User: The target is the hybrid cluster protein-associated redox disulfide domain protein from Bacillota.

Target sequence: MYRKKNTNTLQRCLEEEIIMLKSILKKFEDMNDTVTQDMLVGDIVRLHPEVVDTLLAQGMHCLGCPSSQKESLANACMVHGLDPEKITTAVNVAIQANKQ

Starting antibody Fv, with VH and VL each numbered sequentially: VH: EVQLVESGGGLVQPGGSLRLSCEASEITISEYNMNWVRQAPGKGLEWVSIIYANGYIKYADSVKGRFTISRDNSKNTMYLQMNSLRAEDTAVYYCARLERFDSRMFWGQGTLVTVSS VL: QSVLTQPPSVSAAPGQKVTISCSGSSSIIENYSISWYQQLPGTAPKLLIYDNNKRASGIPDRFSGSKSGTSATLGITGLQTGDEADYYCGTYDIGRNRAVFGGGTKLTVL

Predicted complex (target, then binder):
Amino acid sequence: MYRKKNTNTLQRCLEEEIIMLKSILKKFEDMNDTVTQDMLVGDIVRLHPEVVDTLLAQGMHCLGCPSSQKESLANACMVHGLDPEKITTAVNVAIQANKQ
Amino acid sequence: EVQLVESGGGLVQPGGSLRLSCEASEITISEYNMNWVRQAPGKGLEWVSIIYANGYIKYADSVKGRFTISRDNSKNTMYLQMNSLRAEDTAVYYCARLERFDSRMFWGQGTLVTVSS
Amino acid sequence: QSVLTQPPSVSAAPGQKVTISCSGSSSIIENYSISWYQQLPGTAPKLLIYDNNKRASGIPDRFSGSKSGTSATLGITGLQTGDEADYYCGTYDIGRNRAVFGGGTKLTVL
């Protein structure tokens, strides 16, 4: 893996994109409480701490792992041998139950 | 200037109750994960409770069933209702604001709770 | 019982450098963001470092953070007598939905 000479500028661009993504995800939480398979696990658990127990119970044991946090829910499910649609449904059920 | 100001501490007998308040300025508390953290005299920091921005709540096992965290967004104030107080609950209680997307935690000045006969 | 372990005390002379360690399991130190707090005598904790190595606003660059393996480290250079304080590492344990703090390290500037 090669590093480019201008890594500081690239790193700032990536950090700014991460900040923008966090702002976009906050807006989705405010407008739509539905988790989708393409959301990152780290963002899901930060936006919806109530789903942590559900994810653990479904077999996603390493929620703190860097790989889990930086992966989409779909990819994390596949790495753990879990059905992405079943897990996404369970997560959204837990979100709705917390709203009541 | 952002401030978190705790109040409601005092001297209380075992089995008694107190309600702590944390009033915030310059920020909207419902946008943050708001915590209570306590520190017994001469001891370290012990997390007590959190109310997340979305309203989800968690407690430390040592206080579960006795303490209730809440907030009133119209007053920009978080509360900790402490019931069935014990001597081991004696501590300075800090209100702490945790960012939702990074590890920054900002602390108030604290309010002293003393549980003694 | 503390998940994060810190030495109970460290000391150094004014102008010197000191490091304070924060050790834990690999699942905690490697996976979670570590923050550092300064608590001057009789005061509330104050954020120094977040996300392992980022300084909080207003914190001078003689305070630094790093993380390697199962240990995180707070570094303080150019020690001043005003740096005498207790220092805590902390993290947020996502899997248990709770904050976790080290036991604290008393820094003495001799």
């Amino acid at each position: 893996m090669y590093r480019k000479k201008n890594t500081n500028t690239l790193q700032r661009c990536l950090e700014e994109e991460i900040i923008m993504l966090k702002s976009i995800l906050k807006k989705f939480e405010d407008m739509n409480d539905t988790v989708t398979q393409d959301m990152l696990v780290g963002d899901i658990v930060r936006l919806h701490p109530e789903v942590v127990d559900t994810l653990l119970a479904q077999g996603m044991h390493c929620l703190g792992c860097p790989s889990s946090q930086k992966e989409s829910l779909a990819n994390a499910c596949m790495v753990h041998g879990l059905d992405p649609e079943k897990i996404t449904t369970a997560v959204n059920v837990a979100i709705q139950a917390n709203k009541q | 200037e952002v401030q978190l100001v705790e109040s409601g501490g005092g001297l209380v007998q075992p089995g008694g109750s107190l309600r702590l308040s944390c009033e915030a300025s310059e920020i909207t508390i419902s946008e943050y994960n708001m915590n209570w953290v306590r520190q017994a005299p001469g001891k370290g920091l012990e997390w007590v409770s959190i109310i997340y921005a979305n309203g989800y709540i968690k407690y430390a096992d040592s206080v579960k069933g006795r303490f209730t965290i809440s907030r009133d967004n119209s007053k920009n104030t978080m509360y900790l209702q402490m019931n069935s107080l014990r001597a081991e609950d004696t501590a300075v209680y800090y209100c702490a604001r945790l960012e939702r997307f990074d590890s920054r935690m900002f602390w108030g000045q604290g309010t002293l709770v003393t549980v003694s006969s | 019982q503390s998940v994060l372990t810190q030495p109970p005390s460290v000391s150094a002379a004014p102008g010197q450098k000191v490091t304070i360690s924060c050790s834990g399991s690999s699942s905690i130190i490697e996976n979670y963001s570590i923050s550092w707090y300064q608590q001057l005598p009789g005061t509330a904790p104050k954020l120094l470092i977040y996300d392992n190595n980022k300084r909080a606003s207003g914190i001078p660059d003689r305070f630094s953070g790093s993380k390697s393996g199962t240990s995180a480290t707070l570094g303080i250079t150019g020690l001043q007598t005003g740096d005498e304080a207790d220092y805590y590492c902390g993290t947020y344990d996502i899997g248990r939905n709770r904050a976790v703090f080290g036991g604290g390290t008393k820094l003495t500037v001799l």

Model: All structures here, and all verdicts on whether binding rises, falls or holds, are computed rather than measured.

User: Is VH Arg100Lys + VL Gly95Tyr expected to increase affinity for the target?

Model: No; a decrease is expected. VH Arg100 originally grazes target Arg46 and Leu47, and VL Gly95 lies at the edge of target Val52 and Leu56. The mutant has no reliable pose, so neither mutation can be singled out.

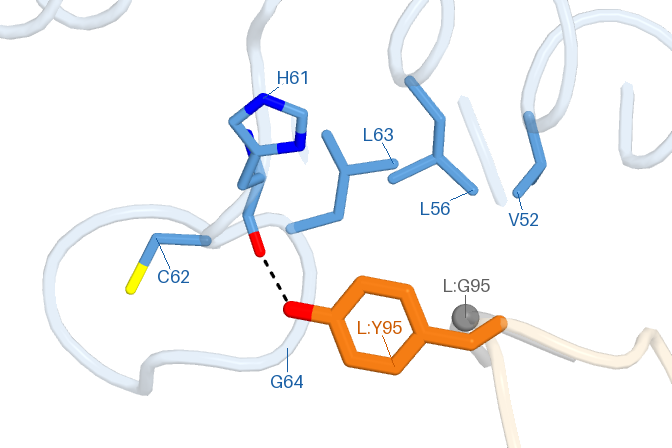
VL Gly95Tyr near target Val52 and Leu56, with the old side chain gray, the new one orange and target residues blue. Only one of the repeated predictions is pictured each time, with dashes for its possible hydrogen bonds; the text follows the consensus of the predictions, so the two can differ.

User: What's the predicted effect of VH Tyr52Gln + VH Asp102Glu + VL Asn31Arg?

Model: Negative. In the current lead, VH Tyr52 rests on target Pro49, VL Asn31 lies against target Gly64, Cys65 and Pro66, and VH Asp102 makes no lasting contact. The mutant's placement is uncertain. Losing the ring on the proline may hurt, but three things change together.

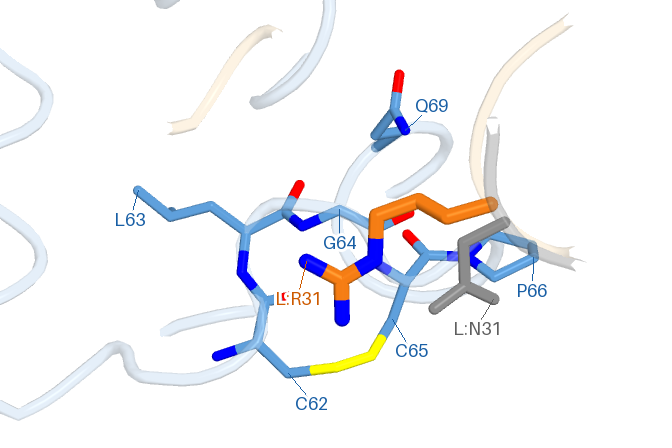
VL Asn31Arg, overlaid on the current lead's pose, near target Gly64, Cys65 and Pro66.

User: Would you expect VH Tyr56Pro to destabilise the complex?

Model: Yes, it is predicted to be less stable. VH Tyr56 covers target Pro49 and Glu50, and no dependable pose emerges without it. Proline removes that broad ring and may also distort CDR-H2.

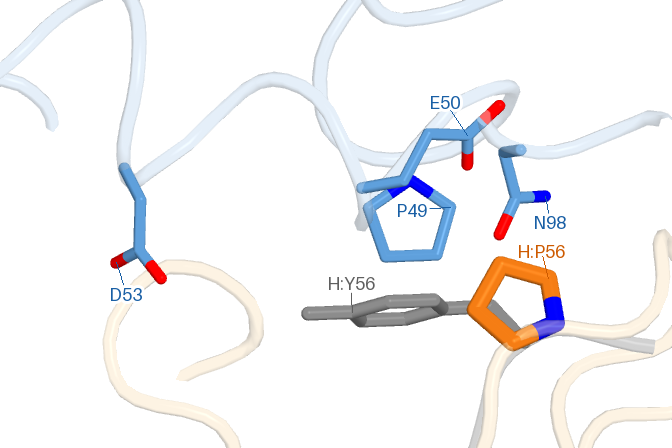
VH Tyr56Pro, overlaid on the current lead's pose, near target Pro49 and Glu50.

User: Might the VH Arg100Met + VL Asn31Asp mutant bind more poorly?

Model: No; it is predicted to bind better and becomes the current lead. VH Met100 settles against target Arg46, which the arginine only brushed, plausibly because two positive charges no longer meet. VL Asp31 narrows its contacts to target Cys65. Either mutation could supply the gain.

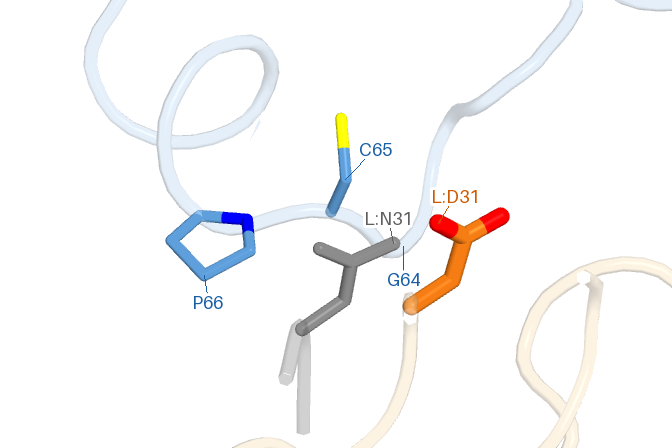
VL Asn31Asp beside target Gly64, Cys65 and Pro66.

User: True or false: VL Asp31Val + VL Tyr32Gln is predicted to bind less tightly than the current lead.

Model: True. VL Val31 still meets target Cys65, but VL Gln32 only skims target Gly64, where the tyrosine sat snugly. The cost could lie in that looser fit or in losing the aspartate's polar group.

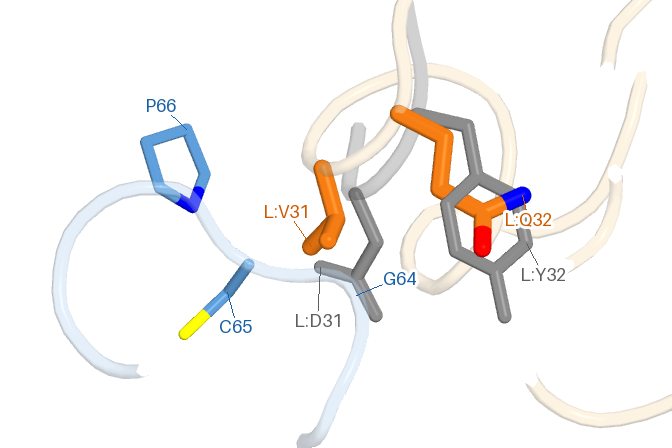
VL Asp31Val + VL Tyr32Gln beside target Gly64, Cys65 and Pro66.

User: Is VL Asp31Asn + VL Tyr32Gly expected to raise affinity?

Model: No; it is expected to fall. VL Asn31 makes only glancing contact with target Gly64, Cys65 and Pro66, and VL Gly32 loses its hold on Gly64. CDR-L1 seems to loosen from this target loop, though the two effects can't be separated.

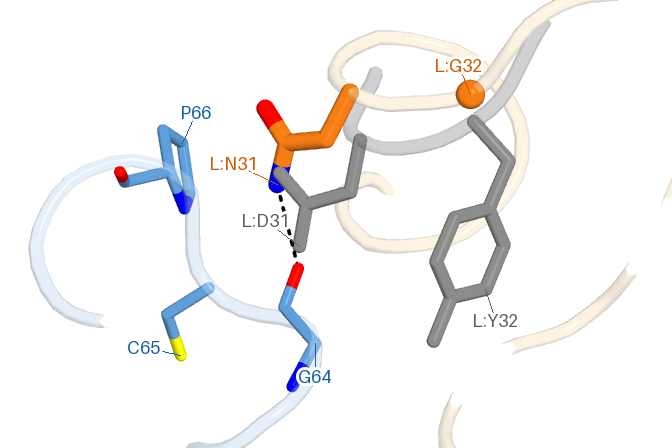
VL Asp31Asn + VL Tyr32Gly near target Gly64, Cys65 and Pro66, with the earlier binder overlaid on the new pose.

User: What does VH Tyr52Phe do to predicted binding?

Model: Positive, so it joins the current lead. Both rings lie on target Pro49, and the contacts don't explain the gain. Aromatic faces suit proline rings, and perhaps the hydroxyl was shielded from water without a good partner.

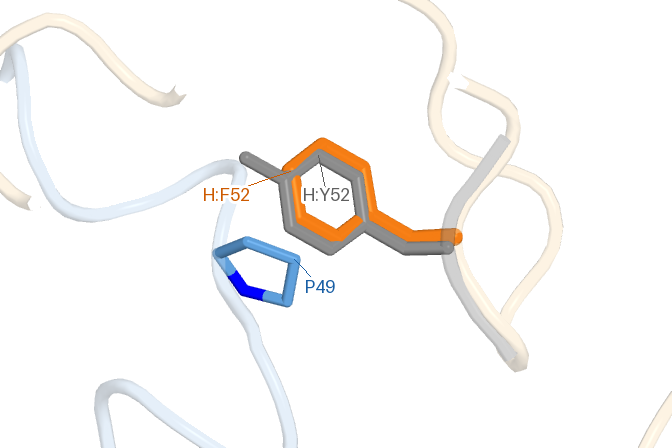
VH Tyr52Phe against target Pro49.

User: Would you expect VH Phe52Leu to destabilise the complex?

Model: Yes, a large loss of stability is predicted. The phenylalanine sits on target Pro49, while the leucine mutant has no trustworthy pose. Leucine is hydrophobic too, so the flat aromatic face is probably what matters.

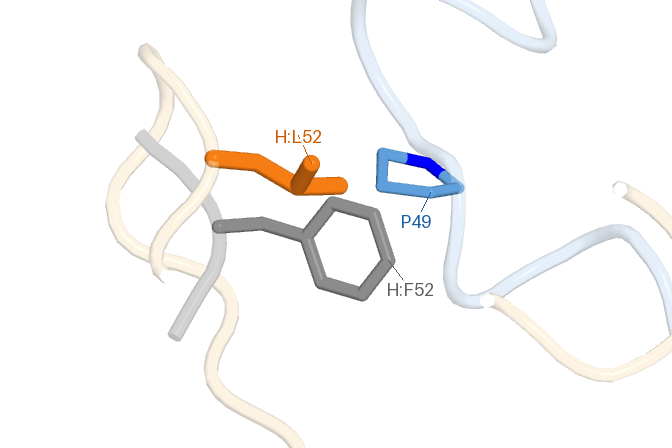
VH Phe52Leu near target Pro49.

User: Might VL Gly95Trp be expected to bind more poorly?

Model: No; predicted binding is similar, and the current lead stays. The glycine hardly reaches target Val52, Asp53 and Leu56, whereas tryptophan nestles against target Val41, Leu55, Met60 and Cys62. The pose shifts, and VH Lys58 gains a salt bridge to target Asp53. However, VH Asn54 loses its hydrogen bond to the target Leu47 backbone, and VH Phe101 leaves target Gly42 and Val45. Gains and losses appear to cancel.

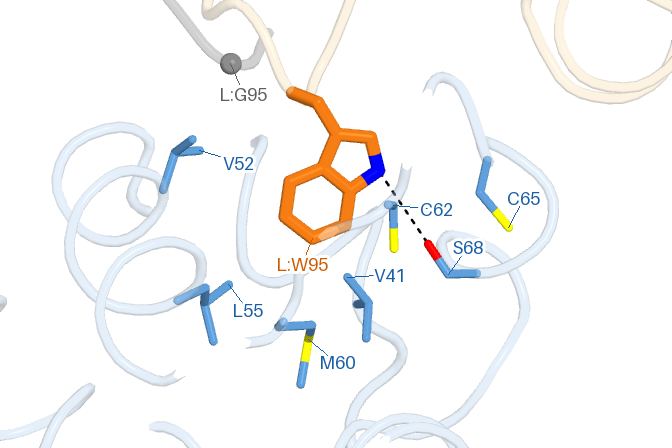
VL Gly95Trp among target Val41, Leu55, Met60 and Cys62.

User: True or false: VH Phe52Val + VH Tyr56Arg is predicted to bind less tightly than the current lead.

Model: True, by a wide margin. Both rings that cover target Pro49 are gone, including VH Tyr56, which also reaches target Glu50 and Asn98. No convincing pose remains, consistent with that proline needing aromatic partners.

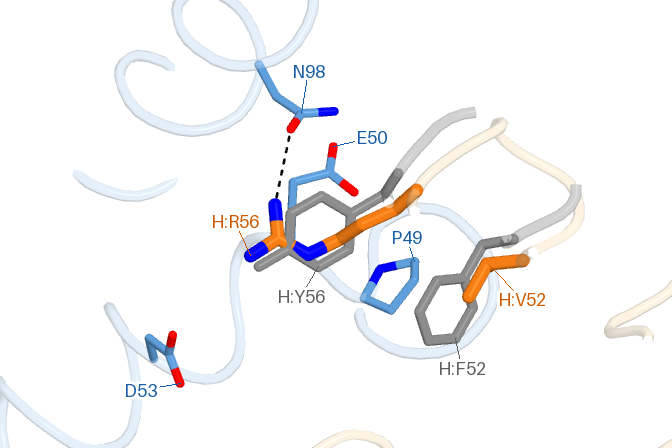
VH Phe52Val + VH Tyr56Arg near target Pro49, Glu50 and Asn98.

User: Is VH Tyr56Lys expected to increase affinity?

Model: No; a steep decrease is expected. Lysine could in principle pair with target Glu50, but the mutant can't be placed with confidence. A flexible charged chain apparently cannot replace a ring spread across target Pro49, Glu50 and Asn98.

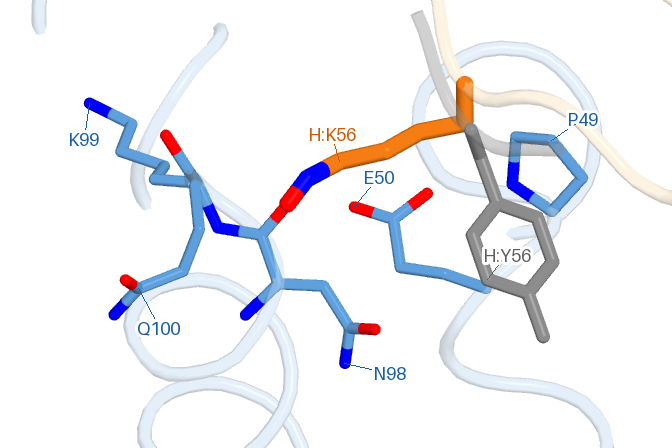
VH Tyr56Lys near target Pro49, Glu50 and Asn98.

User: What's the predicted effect of VH Tyr56Phe + VL Asn97Val?

Model: Negative. VH Phe56 keeps the tyrosine's partners, while VL Val97 trades a hydrogen bond to the target Pro49 backbone for nonpolar contact with Pro49 and Val52. The binder shifts: VL Asp31 gains target Gly64 and VL Ile94 gains target Val45, but VH Phe101 lets go of target Gly42, Val45 and Gln69. That loss may be the cost, whichever mutation causes it.

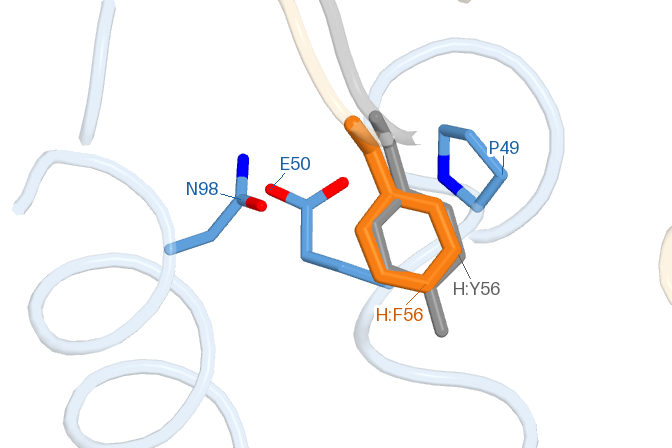
VH Tyr56Phe beside target Pro49, Glu50 and Asn98.

User: Would you expect VL Tyr32Asn + VL Asn97Leu to destabilise the complex?

Model: No, it is predicted to be stabilised, and both mutations enter the current lead. VL Leu97 gives up the backbone hydrogen bond and leans on target Pro49 and Val52. VL Asn32 only brushes target Gly64, but its neighbour VL Asp31 gains a backbone-to-backbone hydrogen bond with target Cys65. VL Ile94 also reaches target Gly64, and VH Asn54 meets target Pro49. Better seating of these other residues may explain the gain.

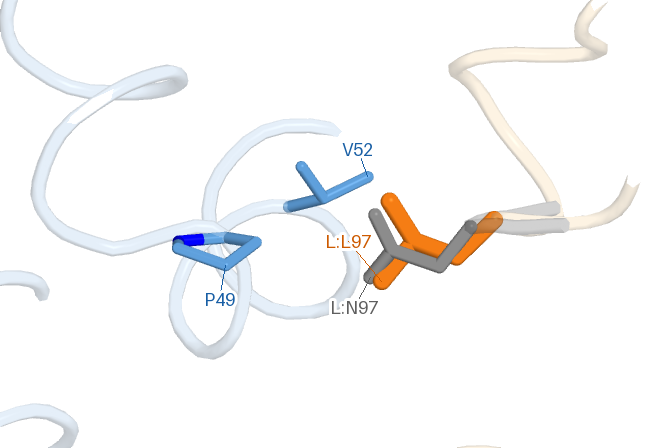
VL Asn97Leu against target Pro49 and Val52.

User: Might VL Ile34Val + VL Ile94Val + VL Arg96Ser bind more poorly?

Model: No; tighter binding is predicted, and all three are carried forward. VL Val94 lies on target Leu63 and Gly64 as the isoleucine did, and VL positions 34 and 96 have no stable target contact before or after. The contacts leave this gain unexplained.

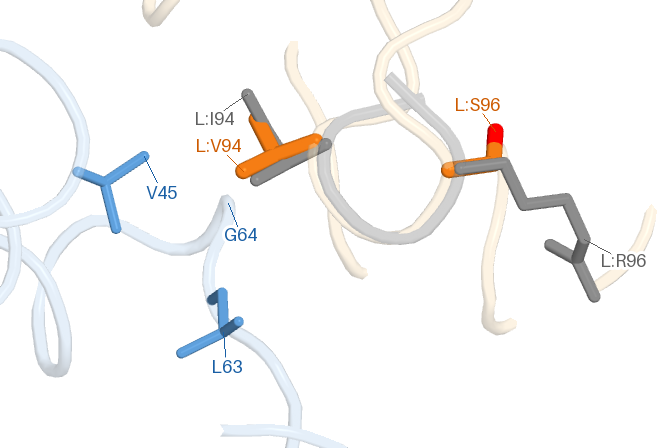
VL Ile94Val + VL Arg96Ser near target Val45, Leu63 and Gly64.

User: True or false: VL Leu97Asn is predicted to bind less tightly than the current lead.

Model: False; predicted binding is roughly equal, so leucine stays. Asparagine restores the hydrogen bond to the target Pro49 backbone and still touches target Val52, apparently matching leucine's nonpolar fit. This hints that VL Tyr32Asn mattered more in the earlier pair, though the background has since changed.

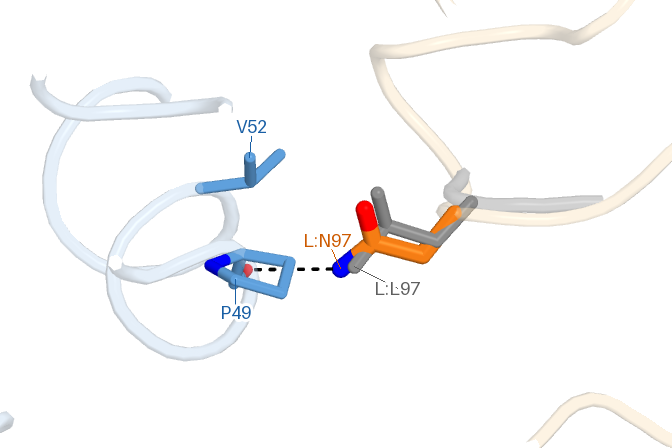
VL Leu97Asn against target Pro49 and Val52.

User: Is VH Phe101Leu expected to increase affinity?

Model: No; a decrease is expected. The phenylalanine spans target Gly42, Val45, Arg46, Gly64 and Gln69. Leucine keeps only Gly42 and Gln69, adding a backbone hydrogen bond to the latter. VH Met100 moves onto target Val45 and Arg46, but that seemingly doesn't make up for the ring's reach.

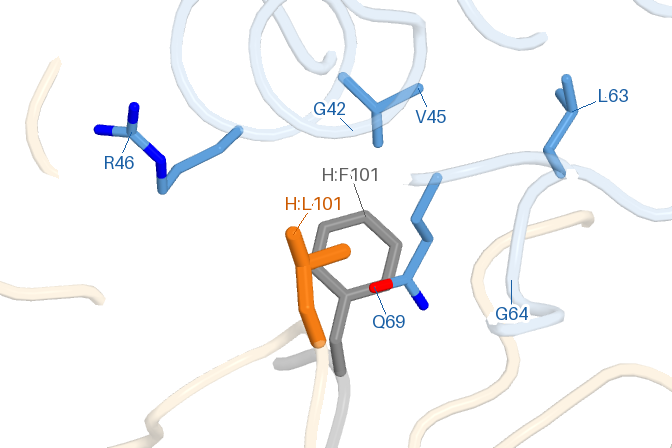
VH Phe101Leu among target Gly42, Val45, Arg46, Gly64 and Gln69.

User: And the predicted effect of VH Phe52Leu + VH Tyr56Phe + VL Val94Ala?

Model: Strongly negative. These positions cover target Pro49, Glu50, Leu63 and Gly64 in the current lead, and the mutant has no credible pose. VH Phe52Leu was very costly alone and could account for this, leaving the other two hard to judge.

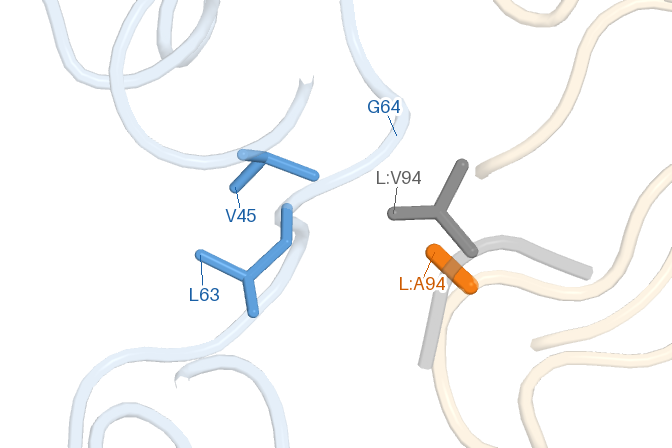
VL Val94Ala, overlaid on the current lead's pose, near target Val45, Leu63 and Gly64.

User: Which design comes out best overall?

Model: The one carrying VH Tyr52Phe + VH Arg100Met + VL Asn31Asp + VL Tyr32Asn + VL Ile34Val + VL Ile94Val + VL Arg96Ser + VL Asn97Leu. Its interface is confidently modelled, and it is predicted to bind far better than the starting antibody.

Final sequence: VH: EVQLVESGGGLVQPGGSLRLSCEASEITISEYNMNWVRQAPGKGLEWVSIIFANGYIKYADSVKGRFTISRDNSKNTMYLQMNSLRAEDTAVYYCARLEMFDSRMFWGQGTLVTVSS VL: QSVLTQPPSVSAAPGQKVTISCSGSSSIIEDNSVSWYQQLPGTAPKLLIYDNNKRASGIPDRFSGSKSGTSATLGITGLQTGDEADYYCGTYDVGSLRAVFGGGTKLTVL

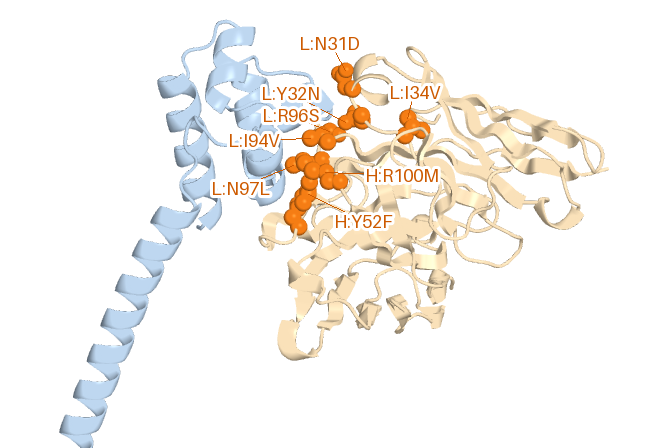
The final complex, with the target pale blue, the binder pale orange and side chains that differ from the start as orange spheres.

User: What does this target want from a binder?

Model: The predictions favor aromatic rings at three positions. Phenylalanine at VH 52 and tyrosine at VH 56 cover target Pro49, while VH Phe101 bridges the target helix around Val45 and the region of Gly64 and Gln69. Between the first two, polar VH Asn54 hydrogen-bonds to target Glu50 and the Leu47 backbone.

On VL, they favor Asp31, whose backbone pairs with target Cys65, alongside Asn32, and a compact hydrophobic Val94 on target Leu63 and Gly64. Leucine and asparagine serve about equally at VL 97. Neutral methionine at VH 100 may suit target Arg46, although it only appears as part of a paired change.

They argue against leucine at VH 52 or VH 101, and against proline or positive charge at VH 56. Extra bulk at VL 95 brings no net predicted gain, so new contacts seem worthwhile only when the existing ones stay in place.